Interviewer: The target is a DUF2000 domain-containing protein: MPMHQSIQRSEVTPVRVVLTVKTGLPLVHAVNAATVLGASVGAAASLPLGPAGNDASGTRYPGIVTTPVPILHAPAEELTSLFRTANSDDELTVLCLTETARQARTYDDYLTTLATTNAADSNIIGLVIAGPRSKVTKLTKRLPLLGTT

The starting design is a 68-residue minibinder: DKAKFIVKDENGKEYYAIFDDGKLIARSGDISYDEFLDYLYVGLLDYAQLSDDEDALKMYEAVRDLDQ

This is the structural model for those sequences.
């Protein structure tokens, strides 16, 4: 019946997480940024895993994170401003990925290069913010969804 | 066309919104308008990014635009 009205559902989780990548990143860089920041925020904010499940054939699937992580995008200047604002708030878990970190071969090399980089020259390419729903929403709600116009 | 969206808050309580042609026309009344919009925005953001539902994107954009 083409006349059926859709009914859709969503659940708000106790910790809100929003991830933002720099507008215009090549696909592989955006995927890497989301992967690194997703893993980092999962650890830093202690995001819960769901239980394992079974399919109809009895195969078990390990649990995965239960917190939605929408991905937005923003230009470099806005990412830098958002990082500075969010990083100053003790109620938020804030993690960023710089181009320096993406390019580094080791974490020690990253730290060495970072120490010689002025804040004005910091190239933030990704940012993840986790915390109270209203705070995270207020900071991020004007940013566009990745993958849409 | 009408579409109904239900969002469950952190405590398991459900709120609804009804959209007609992408415009919000009805909603739960047992919550302040501002807090309702906040929950609706969060729920629609998560849903719109992951669904192939063009109506979900319209609802998300309508709610995003209402809250400022």
């Amino acid at each position: 019946m083409p006349m059926h009205q859709s009914i859709q559902r969503s659940e708000v989780t106790p910790v809100r997480v929003v991830l933002t990548v720099k507008t215009g990143l090549p696909l592989v860089h955006a995927v890497n940024a989301a992967t690194v920041l997703g893993a980092s925020v999962g650890a830093a904010a202690s995001l819960p895993l769901g239980p394992a499940g079974n399919d109809a054939s009895g195969t078990r699937y390990p649990g995965i994170v239960t917190t939605p992580v929408p991905i937005l995008h923003a230009p470099a200047e806005e990412l830098t401003s958002l990082f500075r604002t969010a990083n100053s708030d003790d109620e938020l878990t804030v993690l960023c990925l710089t181009e320096t970190a993406r390019q580094a071969r080791t974490y020690d090399d990253y730290l060495t290069t970072l120490a010689t980089t002025n804040a004005a020259d910091s190239n933030i390419i990704g940012l993840v913010i986790a915390g109270p729903r209203s705070k995270v929403t207020k900071l991020t709600k004007r940013l566009p969804l990745l993958g849409t116009t | 066309d009408k579409a109904k969206f239900i969002v469950k808050d952190e405590n398991g309580k459900e709120y609804y919104a009804i959209f007609d042609d992408g415009k919000l026309i009805a909603r739960s009344g047992d919550i302040s308008y501002d807090e309702f919009l906040d929950y609706l925005y969060v729920g629609l953001l998560d849903y719109a990014q992951l669904s192939d539902d063009e109506d979900a994107l319209k609802m998300y954009e309508a709610v995003r635009d209402l809250d400022q």

Where does it sit?

Designer: Every structure and binding outcome here is computed, not measured. The binder's first strand pairs with the target's backbone from Ser6 to Val12. Its first helix presents acidic side chains to target Arg16 and Arg133, and a leucine to target Pro70, Leu72 and Leu145. This design is the reference until a variant beats it.

Interviewer: Is the variant with D38P and Y39I predicted to be an improvement?

Designer: No, a step backward. Binder Asp38 forms a salt bridge with target Arg133, while binder Tyr39 hydrogen-bonds to that arginine and rests on target Val12. The variant has no reliable placement. Neither replacement offers those polar interactions, and proline probably disturbs the helix.

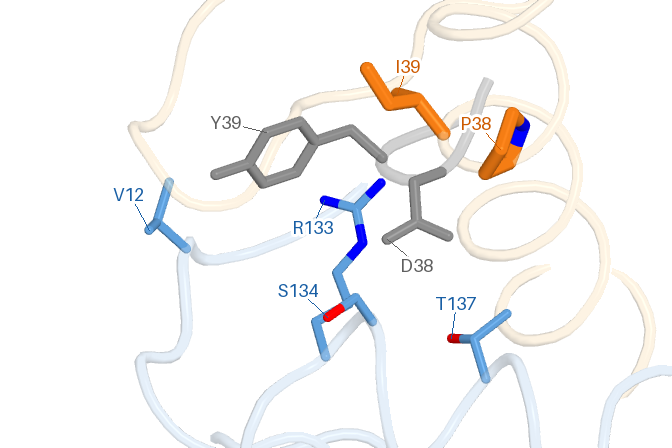
D38P and Y39I near target Val12 and Arg133, with old side chains gray, new ones orange and target residues blue. Dashes in these pictures mark polar contacts in a single prediction; the discussion ignores those that don't recur across predictions.

Interviewer: Do F5I, I18L and R64Q tighten or loosen the modelled complex?

Designer: They loosen it. Binder Phe5 lies along target Gln8, Arg9 and Ser10, whereas binder Ile18 and Arg64 contribute little contact. Losing the ring is a plausible cause, but the new arrangement is uncertain.

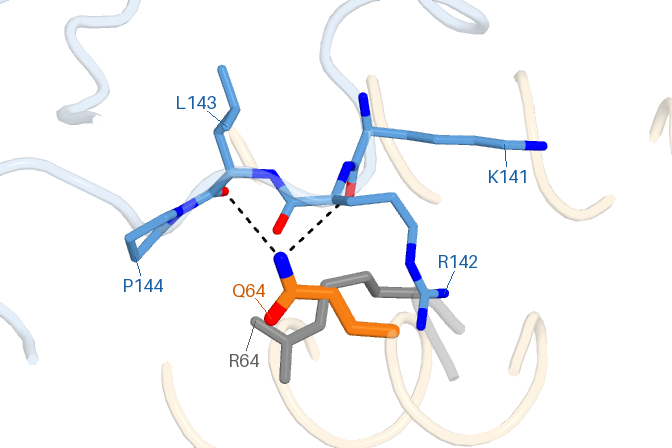
R64Q beside target Lys141 through Pro144.

Interviewer: With K2Q, A3G and G43P, is predicted binding increased, decreased or unchanged?

Designer: Decreased. Binder Lys2 and Ala3 only graze the target, but the backbone of binder Gly43 hydrogen-bonds to target Ser10. Proline could disrupt that close approach, though there is no dependable pose to check.

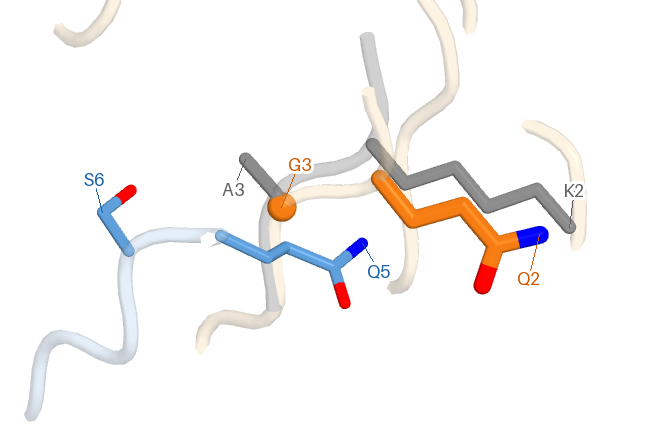
K2Q and A3G near target Gln5 and Ser6, overlaid on the reference pose.

Interviewer: Do F5Y and R64K cost us any binding?

Designer: Yes, a loss is predicted. Binder Arg64 has no steady partner, so suspicion falls on the hydroxyl added to the ring lying against target Gln8 through Ser10. With the variant's placement unresolved, that remains an inference.

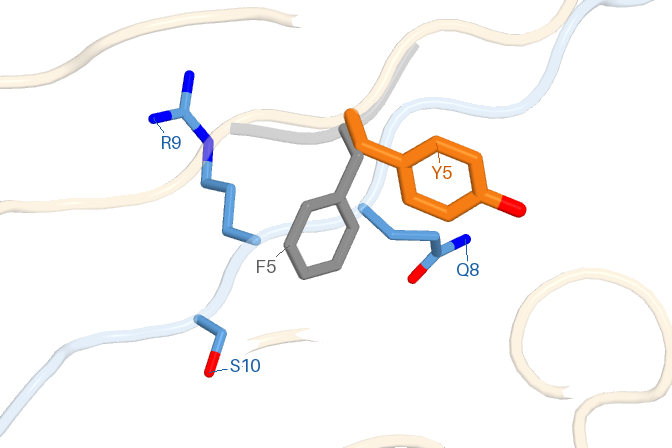
F5Y against target Gln8, Arg9 and Ser10, overlaid on the reference pose.

Interviewer: Are E61K and D67M expected to improve on the reference?

Designer: Yes, and this variant becomes the reference. Binder Lys61 reaches target Thr148, where glutamate had no lasting contact, and binder Arg64 settles against target Pro144. Binder Met67 gives up aspartate's salt bridge to target Lys141, so the added packing may outweigh that loss.

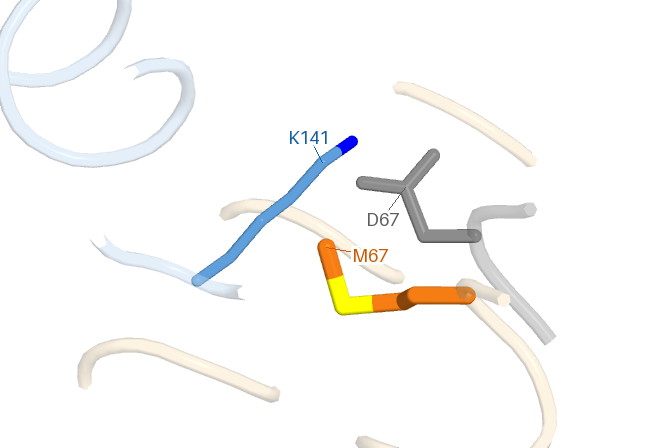
D67M beside target Lys141.

Interviewer: In the model, do A26G, L50A and Y60W tighten or loosen the complex?

Designer: They tighten it, and all are carried forward. Binder Tyr60 touches target Leu145; the broader tryptophan also covers target Pro144, plausibly suiting this nonpolar patch. Binder Lys61 and Arg64 lose their recently gained contacts. The other swaps make no steady contact but could contribute indirectly.

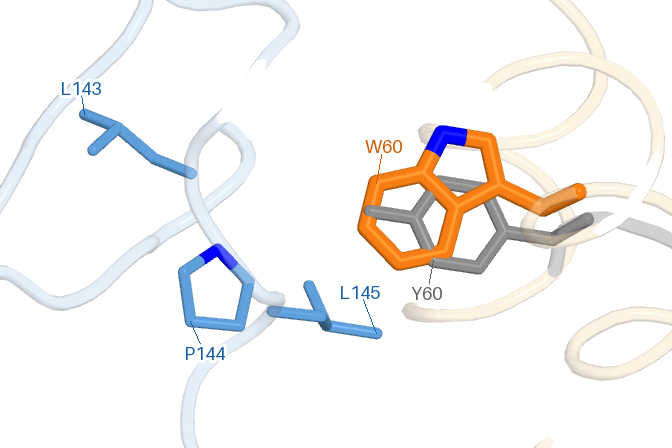
Y60W beside target Leu143, Pro144 and Leu145.

Interviewer: How would you classify binding with L45I and L57F?

Designer: Greatly decreased, in the prediction. Binder Leu45 nestles among target Pro70, Leu72 and Leu145, and binder Leu57 meets target Thr148. No convincing pose emerges. Both replacements remain hydrophobic, which suggests a problem of shape.

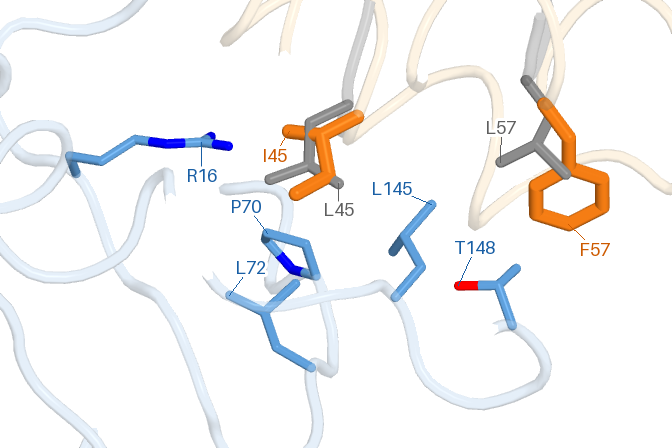
L45I and L57F with target Pro70, Leu72, Leu145 and Thr148.

Interviewer: Is there a cost to V7T and R64Y?

Designer: Yes, a large predicted loss. Binder Tyr64 trades arginine's contact with target Lys141 for packing along target Arg142 through Pro144, plus a hydrogen bond to that backbone. But binder Thr7 loses valine's light contact, and binder Asp38 and Tyr39 lose their polar bonds to target Arg133, perhaps outweighing the gains.

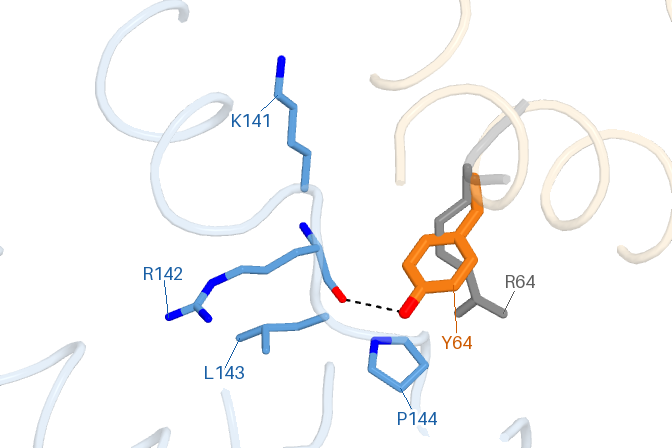
R64Y near target Lys141 through Pro144, with the old binder overlaid on the new pose.

Interviewer: Are K8Q and Q49F a predicted improvement?

Designer: No, a step backward. Binder Gln8 preserves the strand pairing. Binder Gln49 hydrogen-bonds to the backbone of target Val69 and Ile71; phenylalanine packs there but cannot satisfy those polar groups, a likely cost. Binder Leu45 also loses touch with target Leu145.

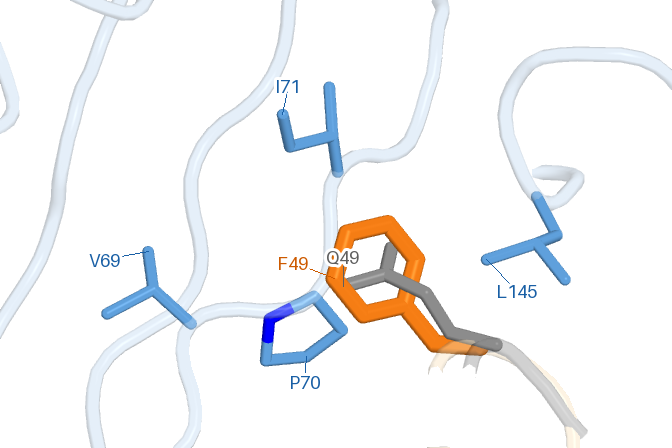
Q49F among target Val69, Pro70, Ile71 and Leu145.

Interviewer: Do I6E, A17V and W60F tighten or loosen the computed complex?

Designer: They loosen it considerably. Binder Ile6 pairs with target Gln8 and Ser10, but in the shifted pose glutamate merely brushes target Met3 and His4. Binder Phe60 keeps target Leu145 but loses Pro144, and binder Val17 stays off the interface. The lost pairing probably matters.

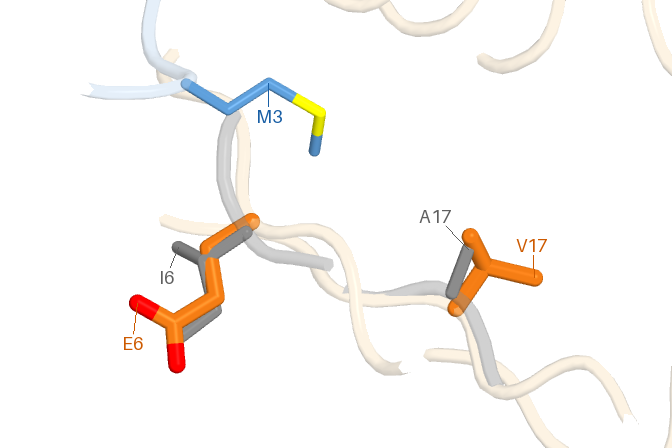
I6E and A17V with target Met3, the old binder overlaid on the new pose.

Interviewer: Is binding increased, decreased or unchanged with D1L, F5T and Y41D?

Designer: Sharply decreased, the model says. Binder Asp1 has no steady partner, but Phe5 rests on target Gln8 and Ser10, and binder Tyr41 on target Thr137 and Lys141. Small polar replacements presumably sacrifice that packing, though the variant cannot be placed reliably.

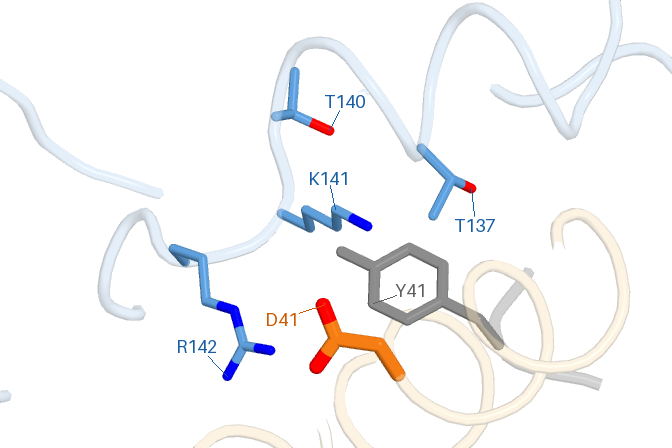
Y41D near target Thr137 and Lys141.

Interviewer: Do I6T and D46S cost anything?

Designer: Yes, predicted binding falls steeply. Threonine offers less nonpolar surface than binder Ile6 lays against target Arg9, and serine lacks the charge that binder Asp46 pairs with target Arg16. Either could matter; the new pose is uncertain.

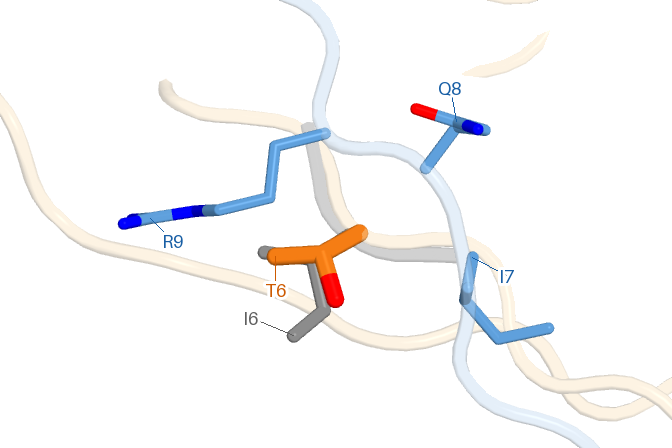
I6T beside target Ile7, Gln8 and Arg9.

Interviewer: Does the model rate V42L with D46E an improvement?

Designer: No, a long step backward. Binder Val42 fits among target Val12, Arg16 and Arg133, near binder Asp46's salt bridge. Both swaps keep their chemistry but add length, so crowding seems plausible, without a trustworthy pose to confirm it.

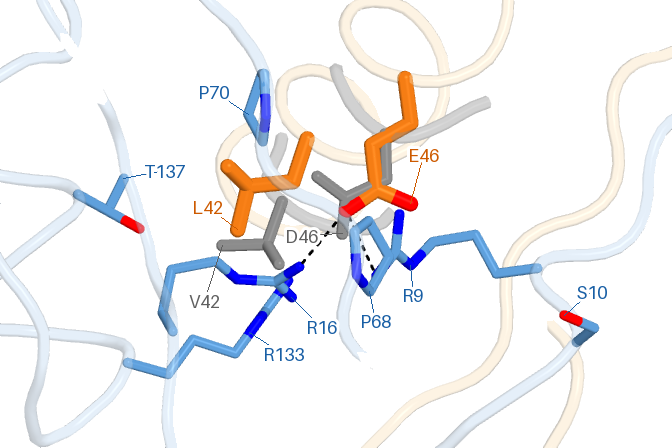
V42L and D46E near target Arg16, Pro68 and Arg133.

Interviewer: Is the modelled complex tighter or looser with K2A, E10G and Y47V?

Designer: Much looser. Glycine removes binder Glu10's salt bridge to target Arg133, and valine loses binder Tyr47's hydrogen bond and most of its packing with target Gln8. Binder position 2 is peripheral either way, making it the least likely cause.

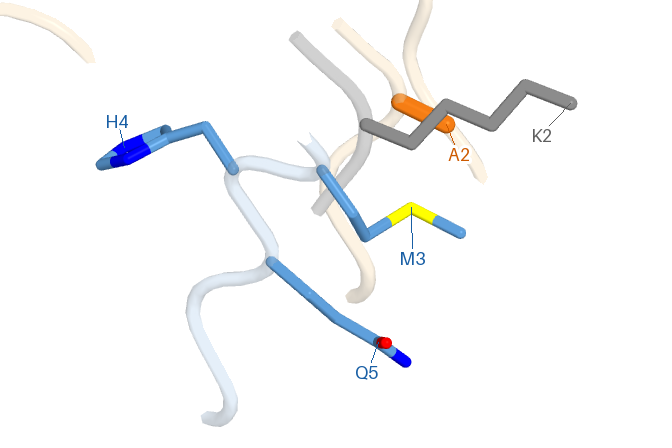
K2A near target Met3, His4 and Gln5.

Interviewer: Classify the effect of D1N and L45F.

Designer: Predicted binding is greatly decreased. Binder Asp1 lies outside the interface, while phenylalanine may be too bulky for leucine's place among target Pro70, Leu72 and Leu145. The model finds no clear way to seat this variant.

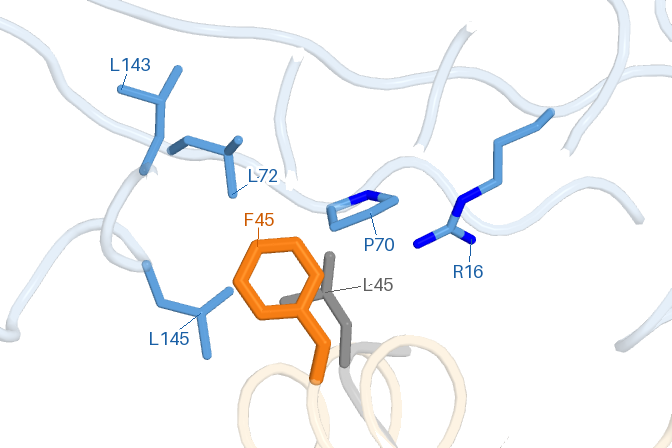
L45F with target Pro70, Leu72 and Leu145.

Interviewer: Do S51T and E54P cost us any binding?

Designer: No, a gain is predicted, and this becomes the reference. Neither position holds a target contact before or after. Elsewhere, binder Tyr41 gains a hydrogen bond to target Lys141's backbone, and binder Arg64 a backbone hydrogen bond with target Arg142. The swaps might adjust how the helices sit, but the contacts don't show how.

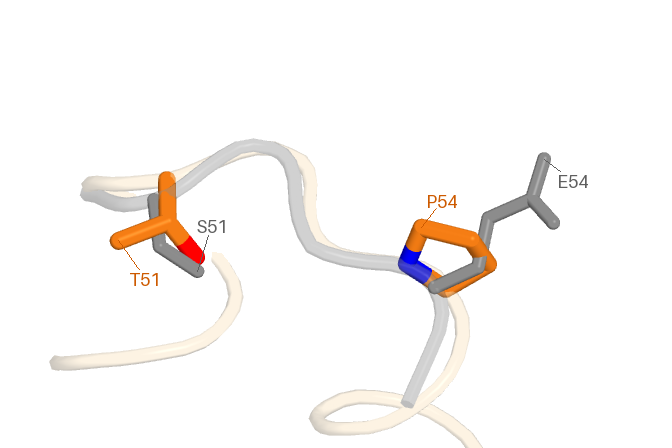
S51T and E54P, with no target residue near enough to draw.

Interviewer: Are A3V and D46E predicted to improve matters?

Designer: No, they are a major setback. Binder Ala3 only skims target Ser6, while binder Asp46 engages target Arg16 and Pro68. Again a glutamate variant lacks a credible pose, suggesting that length matters as well as charge, although D46E never appears alone.

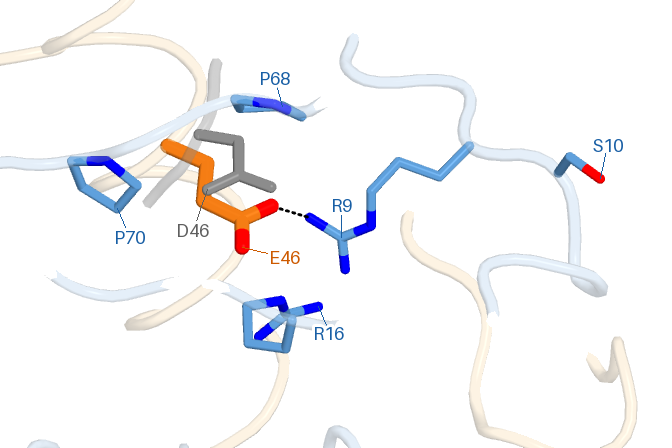
D46E near target Arg16, Pro68 and Pro70.

Interviewer: Do L45Y and M67R tighten or loosen the predicted complex?

Designer: They loosen it greatly. The binder adopts a different pose, losing Leu45's hydrophobic contacts and Met67's glancing ones, with neither replacement engaging steadily. Tyrosine's bulk and hydroxyl probably suit leucine's site poorly.

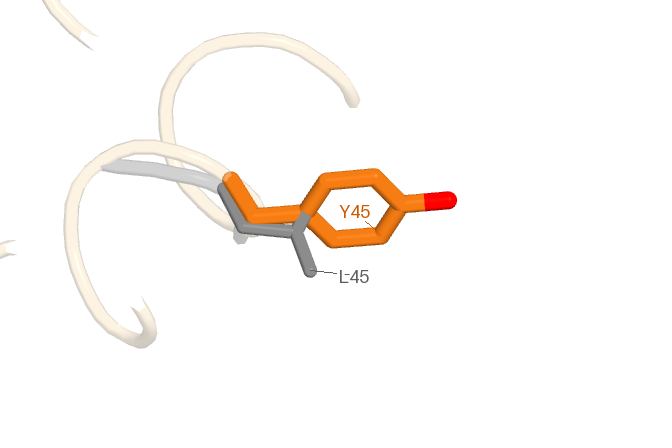
L45Y with the old binder overlaid on the new pose and no target residue near enough to draw.

Interviewer: With K2G and K8Y, is computed binding increased, decreased or unchanged?

Designer: Decreased. Binder Lys8 pairs with target Ser10 and Val12, but tyrosine instead lies against target Ser6 and Ile7. Binder Lys4 loses its pairing too, and binder Gly2 loses lysine's faint contacts. New packing on target Met3 apparently cannot compensate for the displaced strand.

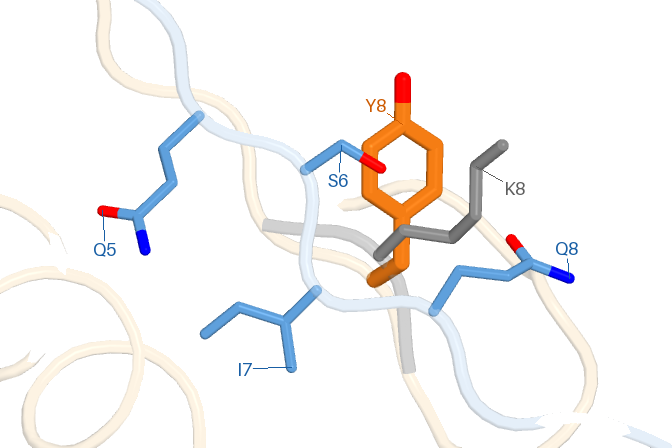
K8Y near target Gln5 through Gln8, with the old binder overlaid on the new pose.

Interviewer: Which design is best overall?

Designer: The one carrying A26G, L50A, S51T, E54P, Y60W, E61K and D67M. It has a confidently modelled interface and is predicted to bind far better than the start: DKAKFIVKDENGKEYYAIFDDGKLIGRSGDISYDEFLDYLYVGLLDYAQATDDPDALKMWKAVRDLMQ

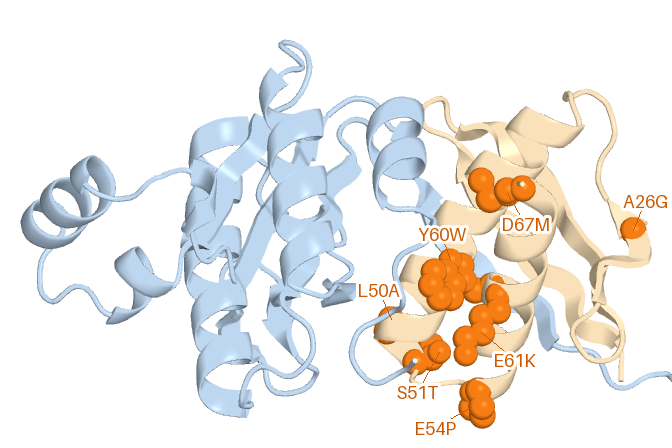
The final complex, with the target pale blue, the binder pale orange and changed side chains as orange spheres.

Interviewer: What does this target want from a binder?

Designer: The predictions favor a strand paired through binder Lys4, Ile6 and Lys8, with Phe5 against the target's strand. They favor acidic binder residues facing target arginines: Glu14 for Arg9, the short Asp46 for Arg16, and Glu10, Glu35 and Asp38 for Arg133. On the binder's first helix, they favor compact Val42 and Gly43, leucine at 45, and hydrogen-bonding side chains at Tyr39, Tyr41, Tyr47 and Gln49.

Gains come with swaps in and around the binder's second helix, including tryptophan over target Pro144 and Leu145. Because swaps come in groups, individual preferences remain inferences. The predictions argue against prolines at binder positions 38 and 43, reshaping Phe5 or Leu45, altering Asp46, and trading Gln49's hydrogen bonds for hydrophobic bulk.